The binder covered a surface of the anaerobic ribonucleoside-triphosphate reductase activating protein where a strand and loop near the N-terminus lie beside the end of a helix and the loop that follows it. A tryptophan, a tyrosine and a leucine give this patch a hydrophobic core, with charged residues around its edge.

Target sequence: MLRFVREDVVWQEVPHEVSLAYTIAGCPLRCPGCHSADTWNARQGRALSPAYLQRRLGDYAGLLSCVLFFGGEWQTAALLDCLRTARAAGLKTCLYTGLEEAPAALLPELTFVKTGAWRRERGGLDCPDTNQRFIRTADGAVLNHLFWR

The starting design was a minibinder of 65 residues: RKRTPEEAKIMSSLLRDLMNSKGITREEFEEKAKKAGLSEEQIEILLEFYDSFMDYKNGKRRFKF

In silico complex, binder last:
Amino acid sequence: MLRFVREDVVWQEVPHEVSLAYTIAGCPLRCPGCHSADTWNARQGRALSPAYLQRRLGDYAGLLSCVLFFGGEWQTAALLDCLRTARAAGLKTCLYTGLEEAPAALLPELTFVKTGAWRRERGGLDCPDTNQRFIRTADGAVLNHLFWR
Amino acid sequence: RKRTPEEAKIMSSLLRDLMNSKGITREEFEEKAKKAGLSEEQIEILLEFYDSFMDYKNGKRRFKF
Repeated sequence: MLRFVREDVVWQEVPHEVSLAYTIAGCPLRCPGCHSADTWNARQGRALSPAYLQRRLGDYAGLLSCVLFFGGEWQTAALLDCLRTARAAGLKTCLYTGLEEAPAALLPELTFVKTGAWRRERGGLDCPDTNQRFIRTADGAVLNHLFWR
Repeated sequence: RKRTPEEAKIMSSLLRDLMNSKGITREEFEEKAKKAGLSEEQIEILLEFYDSFMDYKNGKRRFKF
């Protein structure tokens, strides 16, 4: 089961969407200078079950357009359950992963994905030189330019 | 407690008004929600979104990667 250390309503991380974002515990990448280093302990946080997620989405009915996961792809089956829950509620889905490619099993359940580990010298999605890519999964379009304005 | 489709539409409309406004205060927004007949719990949720949105608009939030 996924565990999360933080739940936030966010406005920028998925352009043009009002997103409920979950910061997932237990990231195995442990990138140097990672902004989420406090989340590397897999035993931290609260359980994020499909039922818990469904209840939270219901609490915000009418206010959200997307559910965003910061990580969780290392628990692919659990993340799939949560992605399907969000889609059943009529919401778009997004994953931020440090992997260069999202696991193929997740792609059918994702509207967007951000790939690429944080590299301090390359910066983030607001930097044109970043190694990170924000991708619309339906057609593979790279949408990084939405972060530059 | 379950939110009805009608209540969800009201909350969605108020959030859209907030996002399109040019400076609605927290008190003005809360009053609009009260006049729309929303419960105290629903008003608290909308005020959470107000505070989060205003933090974003005022540059208090950064991109998270």

Its first and third helices lay against target Trp11, Tyr60 and Leu63, while its C-terminal tail reached toward target Phe70 and Trp118. Every structure and every effect on binding described here is a computed estimate, and none was measured. Each trial was made on the baseline, meaning the best design up to that point, and compared with it.

## Trial 1: F65N

The binder's last residue, Phe65, rested against target Trp118 and Gly124. With F65N applied, predicted binding was enhanced, and the variant became the baseline.

Asn65 only grazed target Ser36, Phe70, Tyr96, Lys114 and Gln132. Binder Phe63 left target Asp126 and Phe147, and binder Lys64 moved away from the like charge of target Arg6. A small polar residue may have let the tail settle more comfortably, although no strong new contact explained the gain.

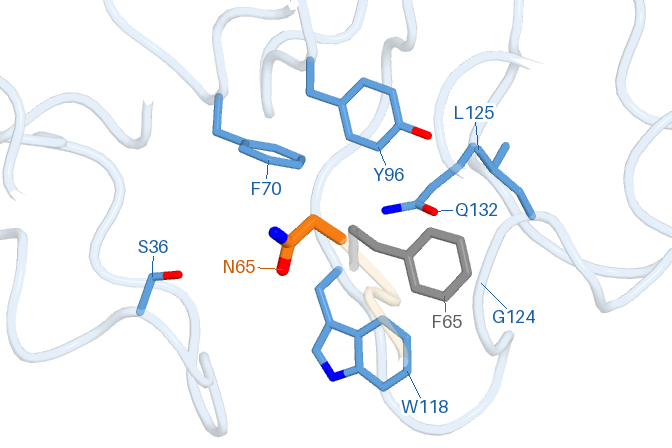
F65N, with the old side chain gray, the new one orange and target residues blue, including Phe70, Tyr96 and Trp118. Here and below, any dashes link polar atoms that lie close in one sampled model; the text counts only contacts that most of the models share.

## Trial 2: E48I

Glu48, on the binder's third helix, made slight contact with target Tyr60. Versus the baseline, the E48I variant was predicted to be the weaker binder and was set aside.

Ile48 brushed target Val9 and Tyr60. Glutamate had hydrogen-bonded to that tyrosine in the starting design, which an isoleucine side chain cannot do, so the position may favor a polar tip.

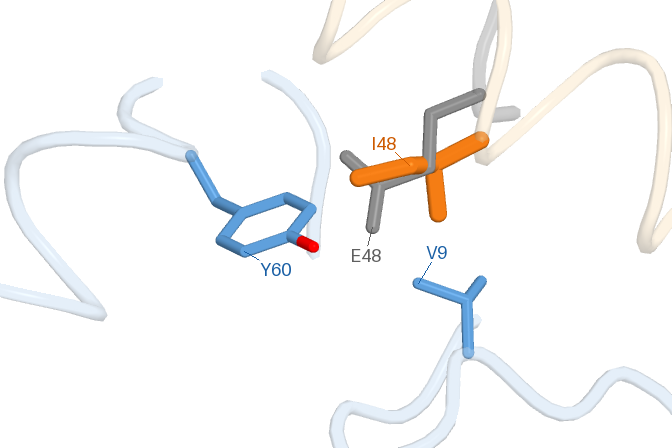
E48I beside target Val9 and Tyr60.

## Trial 3: F53S

Binder Phe53, also on the third helix, lay against target Trp11. With F53S made, the binder was expected to bind far worse, and the baseline stood.

The variant could not be placed reliably on the target. Serine is much smaller than phenylalanine and probably left the broad tryptophan ring poorly covered.

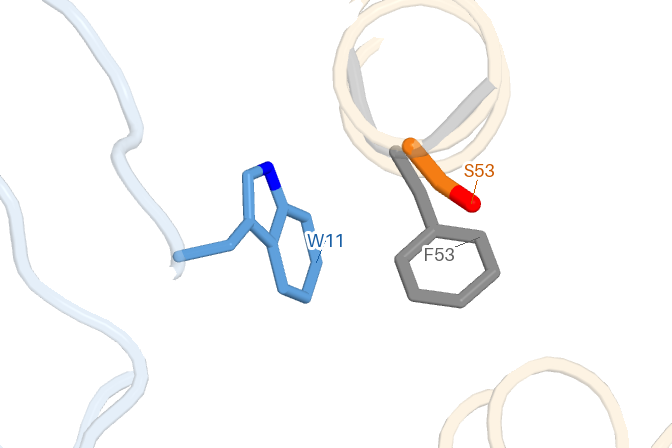
F53S near target Trp11, with the variant laid onto the earlier design's pose.

## Trial 4: F49E+N65W

Binder Phe49 sat among target Val9, Trp11, Tyr60, Leu63 and Leu64, while Asn65 in the tail skimmed the area around target Phe70. For this binder, F49E+N65W was predicted to hinder binding severely, and neither substitution was kept.

No dependable binding arrangement emerged. Burying a charge among hydrophobic residues is a plausible cause, but the bulky tryptophan in the tail could also have contributed.

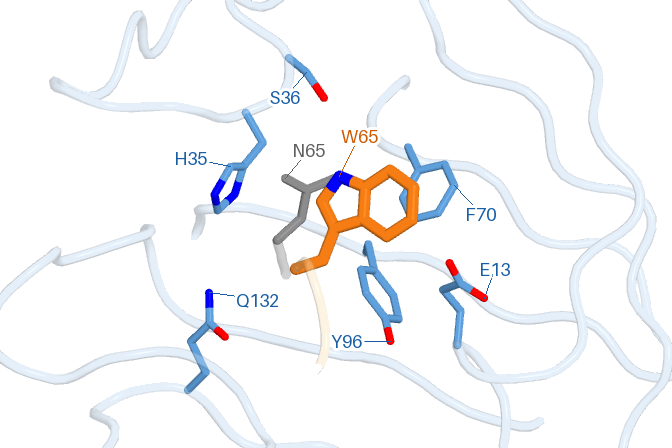
N65W with target residues including His35, Phe70 and Tyr96.

## Trial 5: F53Y+F63Y

Binder Phe53 contacted target Trp11, and Phe63 in the tail leaned on target Glu13. With F53Y+F63Y applied, predicted binding was roughly maintained, so the baseline did not change.

Tyr53 stayed against the tryptophan. Binder Tyr63 hydrogen-bonded to target Asp8 and, through its backbone, to Glu13, and also reached target Val10 and Phe70. Both hydroxyls seemed tolerated, though the new bonds may only have repaid the cost of displacing water.

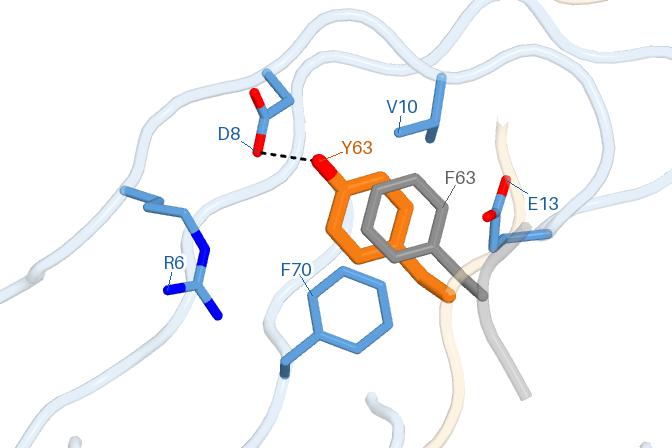
F63Y among target Arg6, Asp8, Val10, Glu13 and Phe70.

## Trial 6: E48D

Binder Glu48 just reached target Tyr60, and E48D shortened it by one carbon while keeping its charge. Against the baseline, the variant was modelled as a much weaker binder and was dropped.

Asp48 had no consistent partner on the target, and neighboring binder Ile45 lost its contact with target Tyr60. Negative charge alone was apparently insufficient without the length to reach the tyrosine.

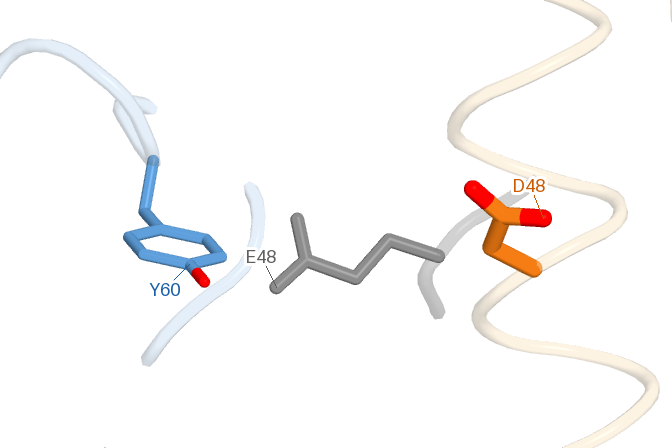
E48D beside target Tyr60.

## Trial 7: E48A+N65I

Both binder residues made only light contacts, Glu48 with target Tyr60 and Asn65 around target Phe70 and Tyr96. Given E48A+N65I, the binder was expected to bind far worse, and the pair was discarded.

Ile65 settled against target His35 and Tyr96, but Ala48 made no lasting contact and binder Ile45 again came off target Tyr60. The resemblance to E48D suggests that shortening position 48 was costly, although the two substitutions were not tested apart.

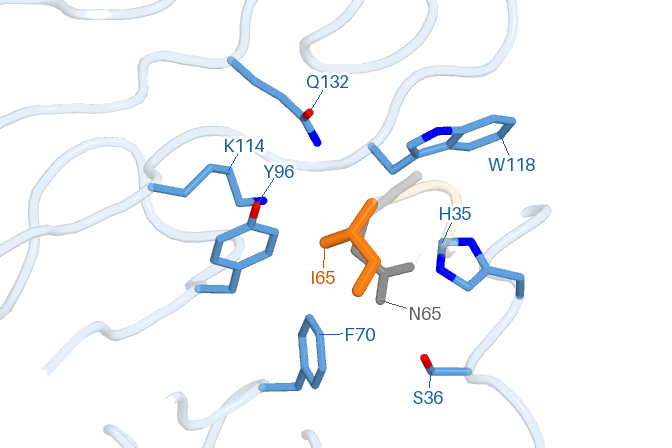
N65I with target residues including His35, Tyr96 and Trp118.

## Trial 8: E48M+S52W

Binder Glu48 grazed target Tyr60, while Ser52, a helical turn away, lay against target Trp11 and hydrogen-bonded to it. E48M+S52W greatly hindered predicted binding and was not carried forward.

The variant's position on the target was uncertain. Tryptophan probably crowded a space that suited serine, and both substitutions removed polar groups from the interface, so either could have been responsible.

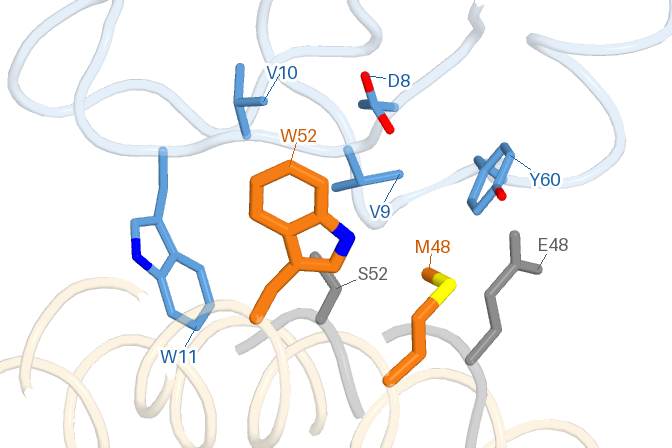
E48M+S52W with target Asp8, Val9, Val10, Trp11 and Tyr60.

## Trial 9: I45Y+F63I

Ile45, on the binder's third helix, rested on target Tyr60, and binder Phe63 on target Glu13. With I45Y+F63I applied, computed binding was reduced, and the baseline was retained.

Tyr45 traded target Tyr60 for Leu63 and a hydrogen bond to the Asp59 backbone. Binder Ile63 touched target Gln12 and Glu13, while binder Phe49 lost target Val9 and Leu64. The larger residue at 45 may have disturbed the helix's fit, but its share of the result was unresolved.

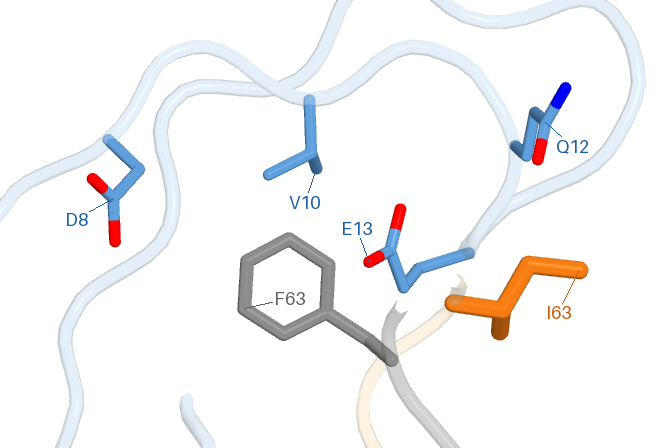
F63I near target Asp8, Val10, Gln12 and Glu13.

## Trial 10: F49W

Binder Phe49 occupied the hydrophobic center between target Val9, Trp11, Tyr60, Leu63 and Leu64. Compared with the baseline, F49W was predicted to be by far the weaker binder and was rejected.

Trp49 kept most of those partners and added target Val18, but the binder shifted, taking its Ile45 off target Tyr60 and its Ser12 off target Gly62. The double ring was probably too large to let the helices sit as before.

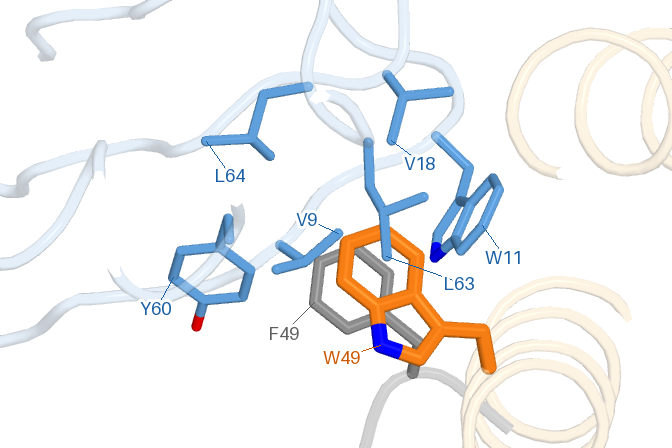
F49W among target Val9, Trp11, Val18, Tyr60, Leu63 and Leu64.

## Trial 11: L46F

Leu46, on the binder's third helix, was in marginal contact with target Leu63. Once L46F was made, the binder was expected to bind much worse, so leucine stayed.

No trustworthy placement was found, leaving no contacts to interpret. A rigid ring may have crowded either the interface or the binder's own helices.

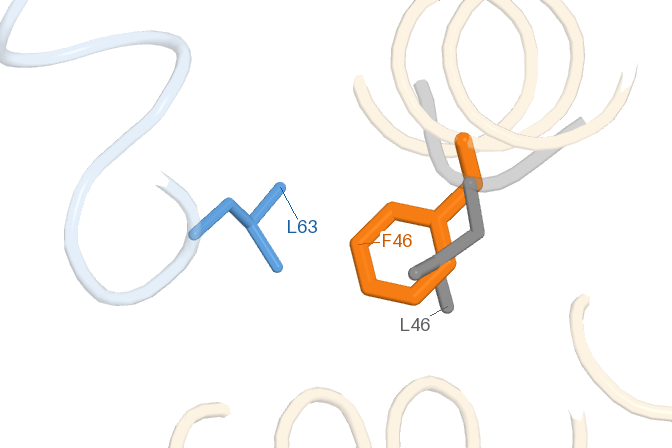
L46F beside target Leu63.

## Trial 12: F49I

The ring of binder Phe49 spanned from target Val9 and Trp11 to Tyr60, Leu63 and Leu64. For this binder, F49I was about neutral for predicted binding, and the baseline remained.

Ile49 held target Val9, Trp11 and Tyr60 but gave up the leucines, while binder Leu46 closed in on target Leu63. An aromatic ring therefore seemed unnecessary here, perhaps because a neighbor could take over part of its coverage.

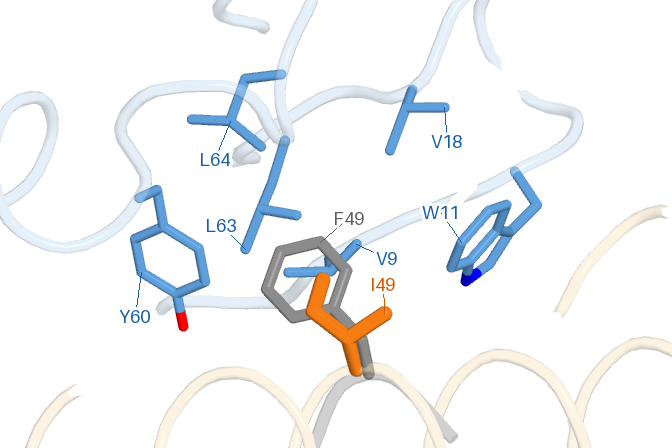
F49I with target residues including Val9, Trp11, Tyr60 and Leu63.

## Trial 13: F53L

Binder Phe53 had target Trp11 as its partner. With F53L applied, modelled binding was sharply reduced, and the substitution was not kept.

As with serine, the variant had no well-defined position on the target. Leucine is hydrophobic, so hydrophobicity alone appeared insufficient. A flat ring probably fits the tryptophan better than a branched chain does.

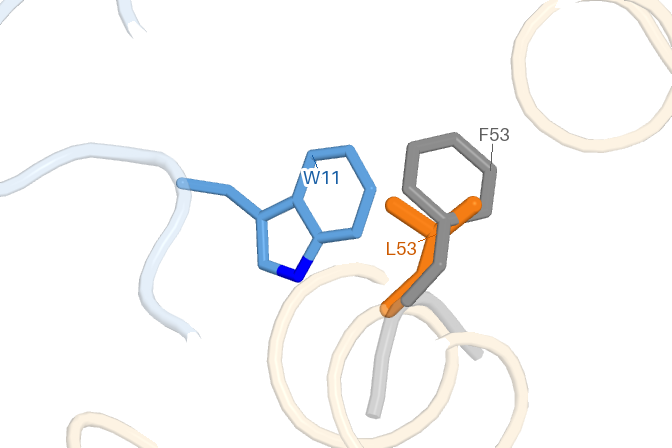
F53L beside target Trp11.

## Trial 14: F53N

This substitution put an amide where binder Phe53 met target Trp11. Versus the baseline, the F53N variant was computed to be a far weaker binder and was set aside.

Asn53 still touched the tryptophan and hydrogen-bonded to the target backbone at Val9 and Trp11. However, binder Ser52 lost its hydrogen bond to that tryptophan, and binder Tyr56 lost contact with it. The new bonds apparently could not replace the ring and the arrangement around it.

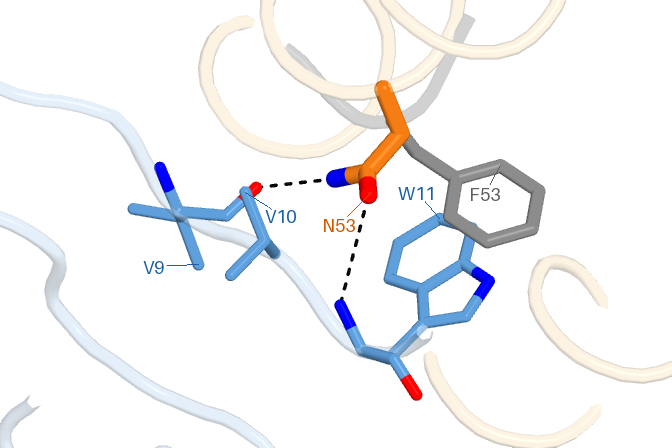
F53N with target Val9, Val10 and Trp11, the old binder laid onto the new pose.

## Trial 15: F53D+F63V

Binder Phe53 and Phe63 lay against target Trp11 and Glu13, respectively. With F53D+F63V made, the binder was expected to bind worse, and the baseline held.

Asp53 remained against the tryptophan, and binder Val63 contacted target Gln12, Glu13, Tyr96, Leu125 and Phe147. Losing the ring at 53 was the likely cost. The wider tail contacts may have softened it, but no trial tested F63V alone.

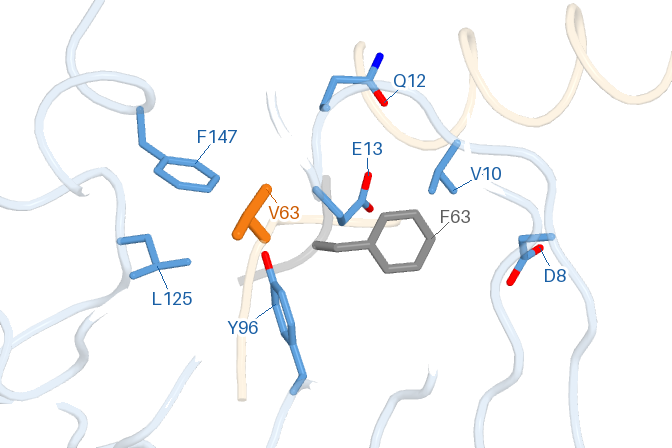
F63V with target residues including Gln12, Glu13, Tyr96, Leu125 and Phe147.

## Trial 16: F49V+F53Y

Binder Phe49 filled the patch around target Trp11, Tyr60 and Leu63, and binder Phe53 touched the same tryptophan. For this binder, F49V+F53Y was predicted to help binding, and both substitutions joined F65N in the baseline.

Val49 contacted target Trp11 and Tyr60, Tyr53 kept a ring against the tryptophan, and binder Leu46 settled onto target Leu63. A smaller residue at 49 may have let the helix seat more snugly. F49I and F53Y+F63Y had each changed little, however, and the gain could not be assigned to either substitution alone.

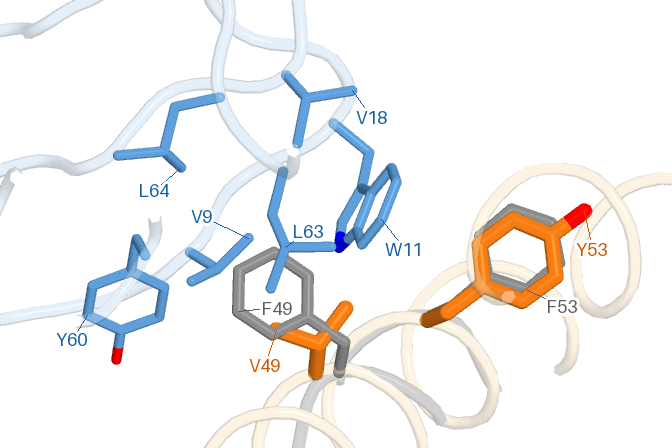
F49V+F53Y with target residues including Trp11, Tyr60 and Leu63.

## Trial 17: R61I

Arg61, in the binder's tail, skimmed target Asp8, Val9 and Gln12. With R61I applied, predicted binding was essentially maintained, and the baseline kept arginine.

Ile61 only brushed target Gln12, and binder Phe63 came away from target Glu13. The arginine's charge and light contacts seemed to contribute little.

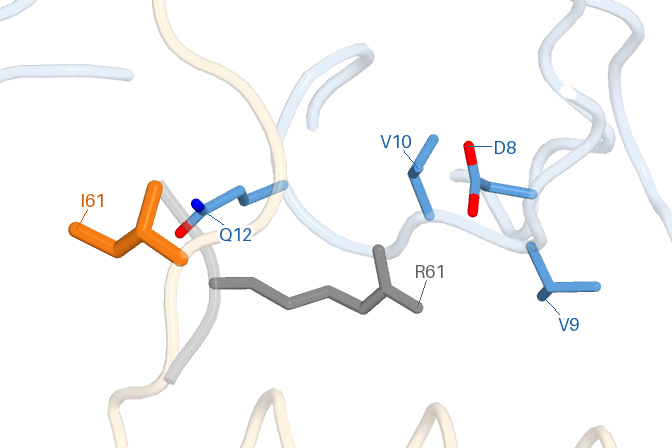
R61I near target Asp8, Val9, Val10 and Gln12.

## Trial 18: M11V+K64D

Met11, on the binder's first helix, lay against target Leu63, and binder Lys64 sat near the like charge of target Arg6. Relative to the baseline, M11V+K64D was predicted to be the weaker binder and was dropped.

Val11 still touched target Leu63, while Asp64 contacted target His35 and formed no salt bridge with the arginine. Binder Ser12 lost target Gly62, and binder Ser52 lost its hydrogen bond to the target Val9 backbone. These losses, which either substitution could have caused, may have outweighed any relief of repulsion.

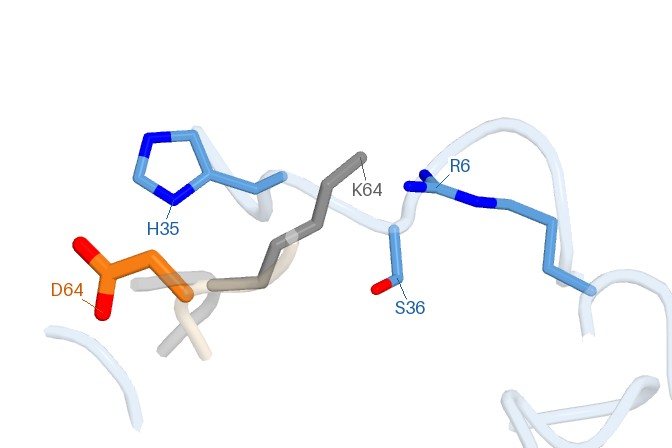
K64D with target Arg6, His35 and Ser36.

## Trial 19: K64R

Binder Lys64 lay close to target Arg6, and K64R preserved its positive charge. With this substitution, the binder was expected to bind about equally well, and the baseline was unchanged.

Arg64 hydrogen-bonded to target Thr23 and Ser36 and rested against target Phe70, yet remained near target Arg6. Continued repulsion, or the cost of ordering a flexible tail, may have offset the added contacts.

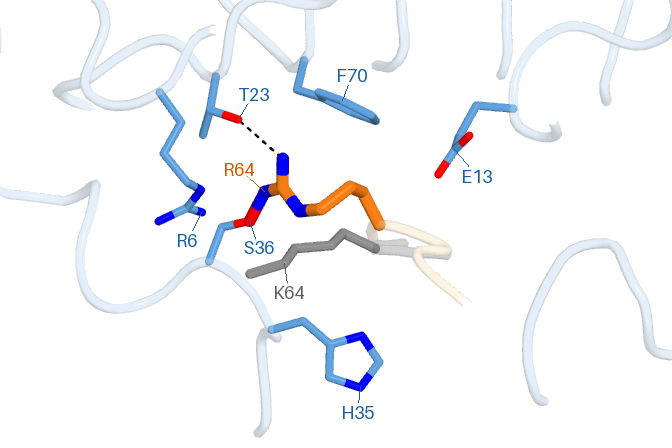
K64R with target residues including Arg6, Thr23, Ser36 and Phe70.

## The best design and what the target favors

The best design came from trial 16 and carried F49V+F53Y+F65N. It was predicted to bind far better than the starting design, with a confidently modelled interface.

Final sequence: RKRTPEEAKIMSSLLRDLMNSKGITREEFEEKAKKAGLSEEQIEILLEVYDSYMDYKNGKRRFKN

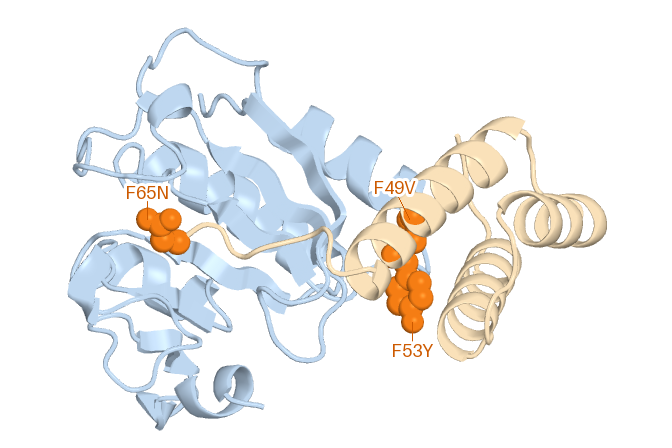
The whole final complex, with the target pale blue, the binder pale orange and the side chains changed by F49V+F53Y+F65N as orange spheres.

The modelled interface centered on target Trp11, Tyr60 and Leu63. Binder Leu15, Met19, Val49, Ser52, Tyr53 and Tyr56 surrounded the tryptophan. Binder Ile45, Glu48 and Val49 met the tyrosine, and binder Met11, Leu15 and Leu46 covered the leucine. At the edge, binder Arg1 and Arg3 formed salt bridges with target Asp59, although neither was varied.

The predictions were most demanding along the binder's third helix. They favored phenylalanine or tyrosine at 53, and every non-aromatic variant there fared worse. At 49 they favored a hydrophobic residue no larger than phenylalanine, with valine alongside Tyr53 the best combination tried. At 48 they favored glutamate, probably for its reach and polar tip, and at 46 leucine over phenylalanine. Keeping Ile45 and Ser52 also looked prudent, though each was changed only as part of a pair.

The binder's tail appeared more tolerant. The predictions preferred asparagine to phenylalanine at 65 and were largely indifferent to R61I and K64R. They argued chiefly against adding bulk at binder positions 46 and 49, shortening 48 and removing the ring at 53. Extra hydrogen bonds were a poor guide to predicted binding, which seemed to depend more on a close fit around the target's tryptophan and tyrosine.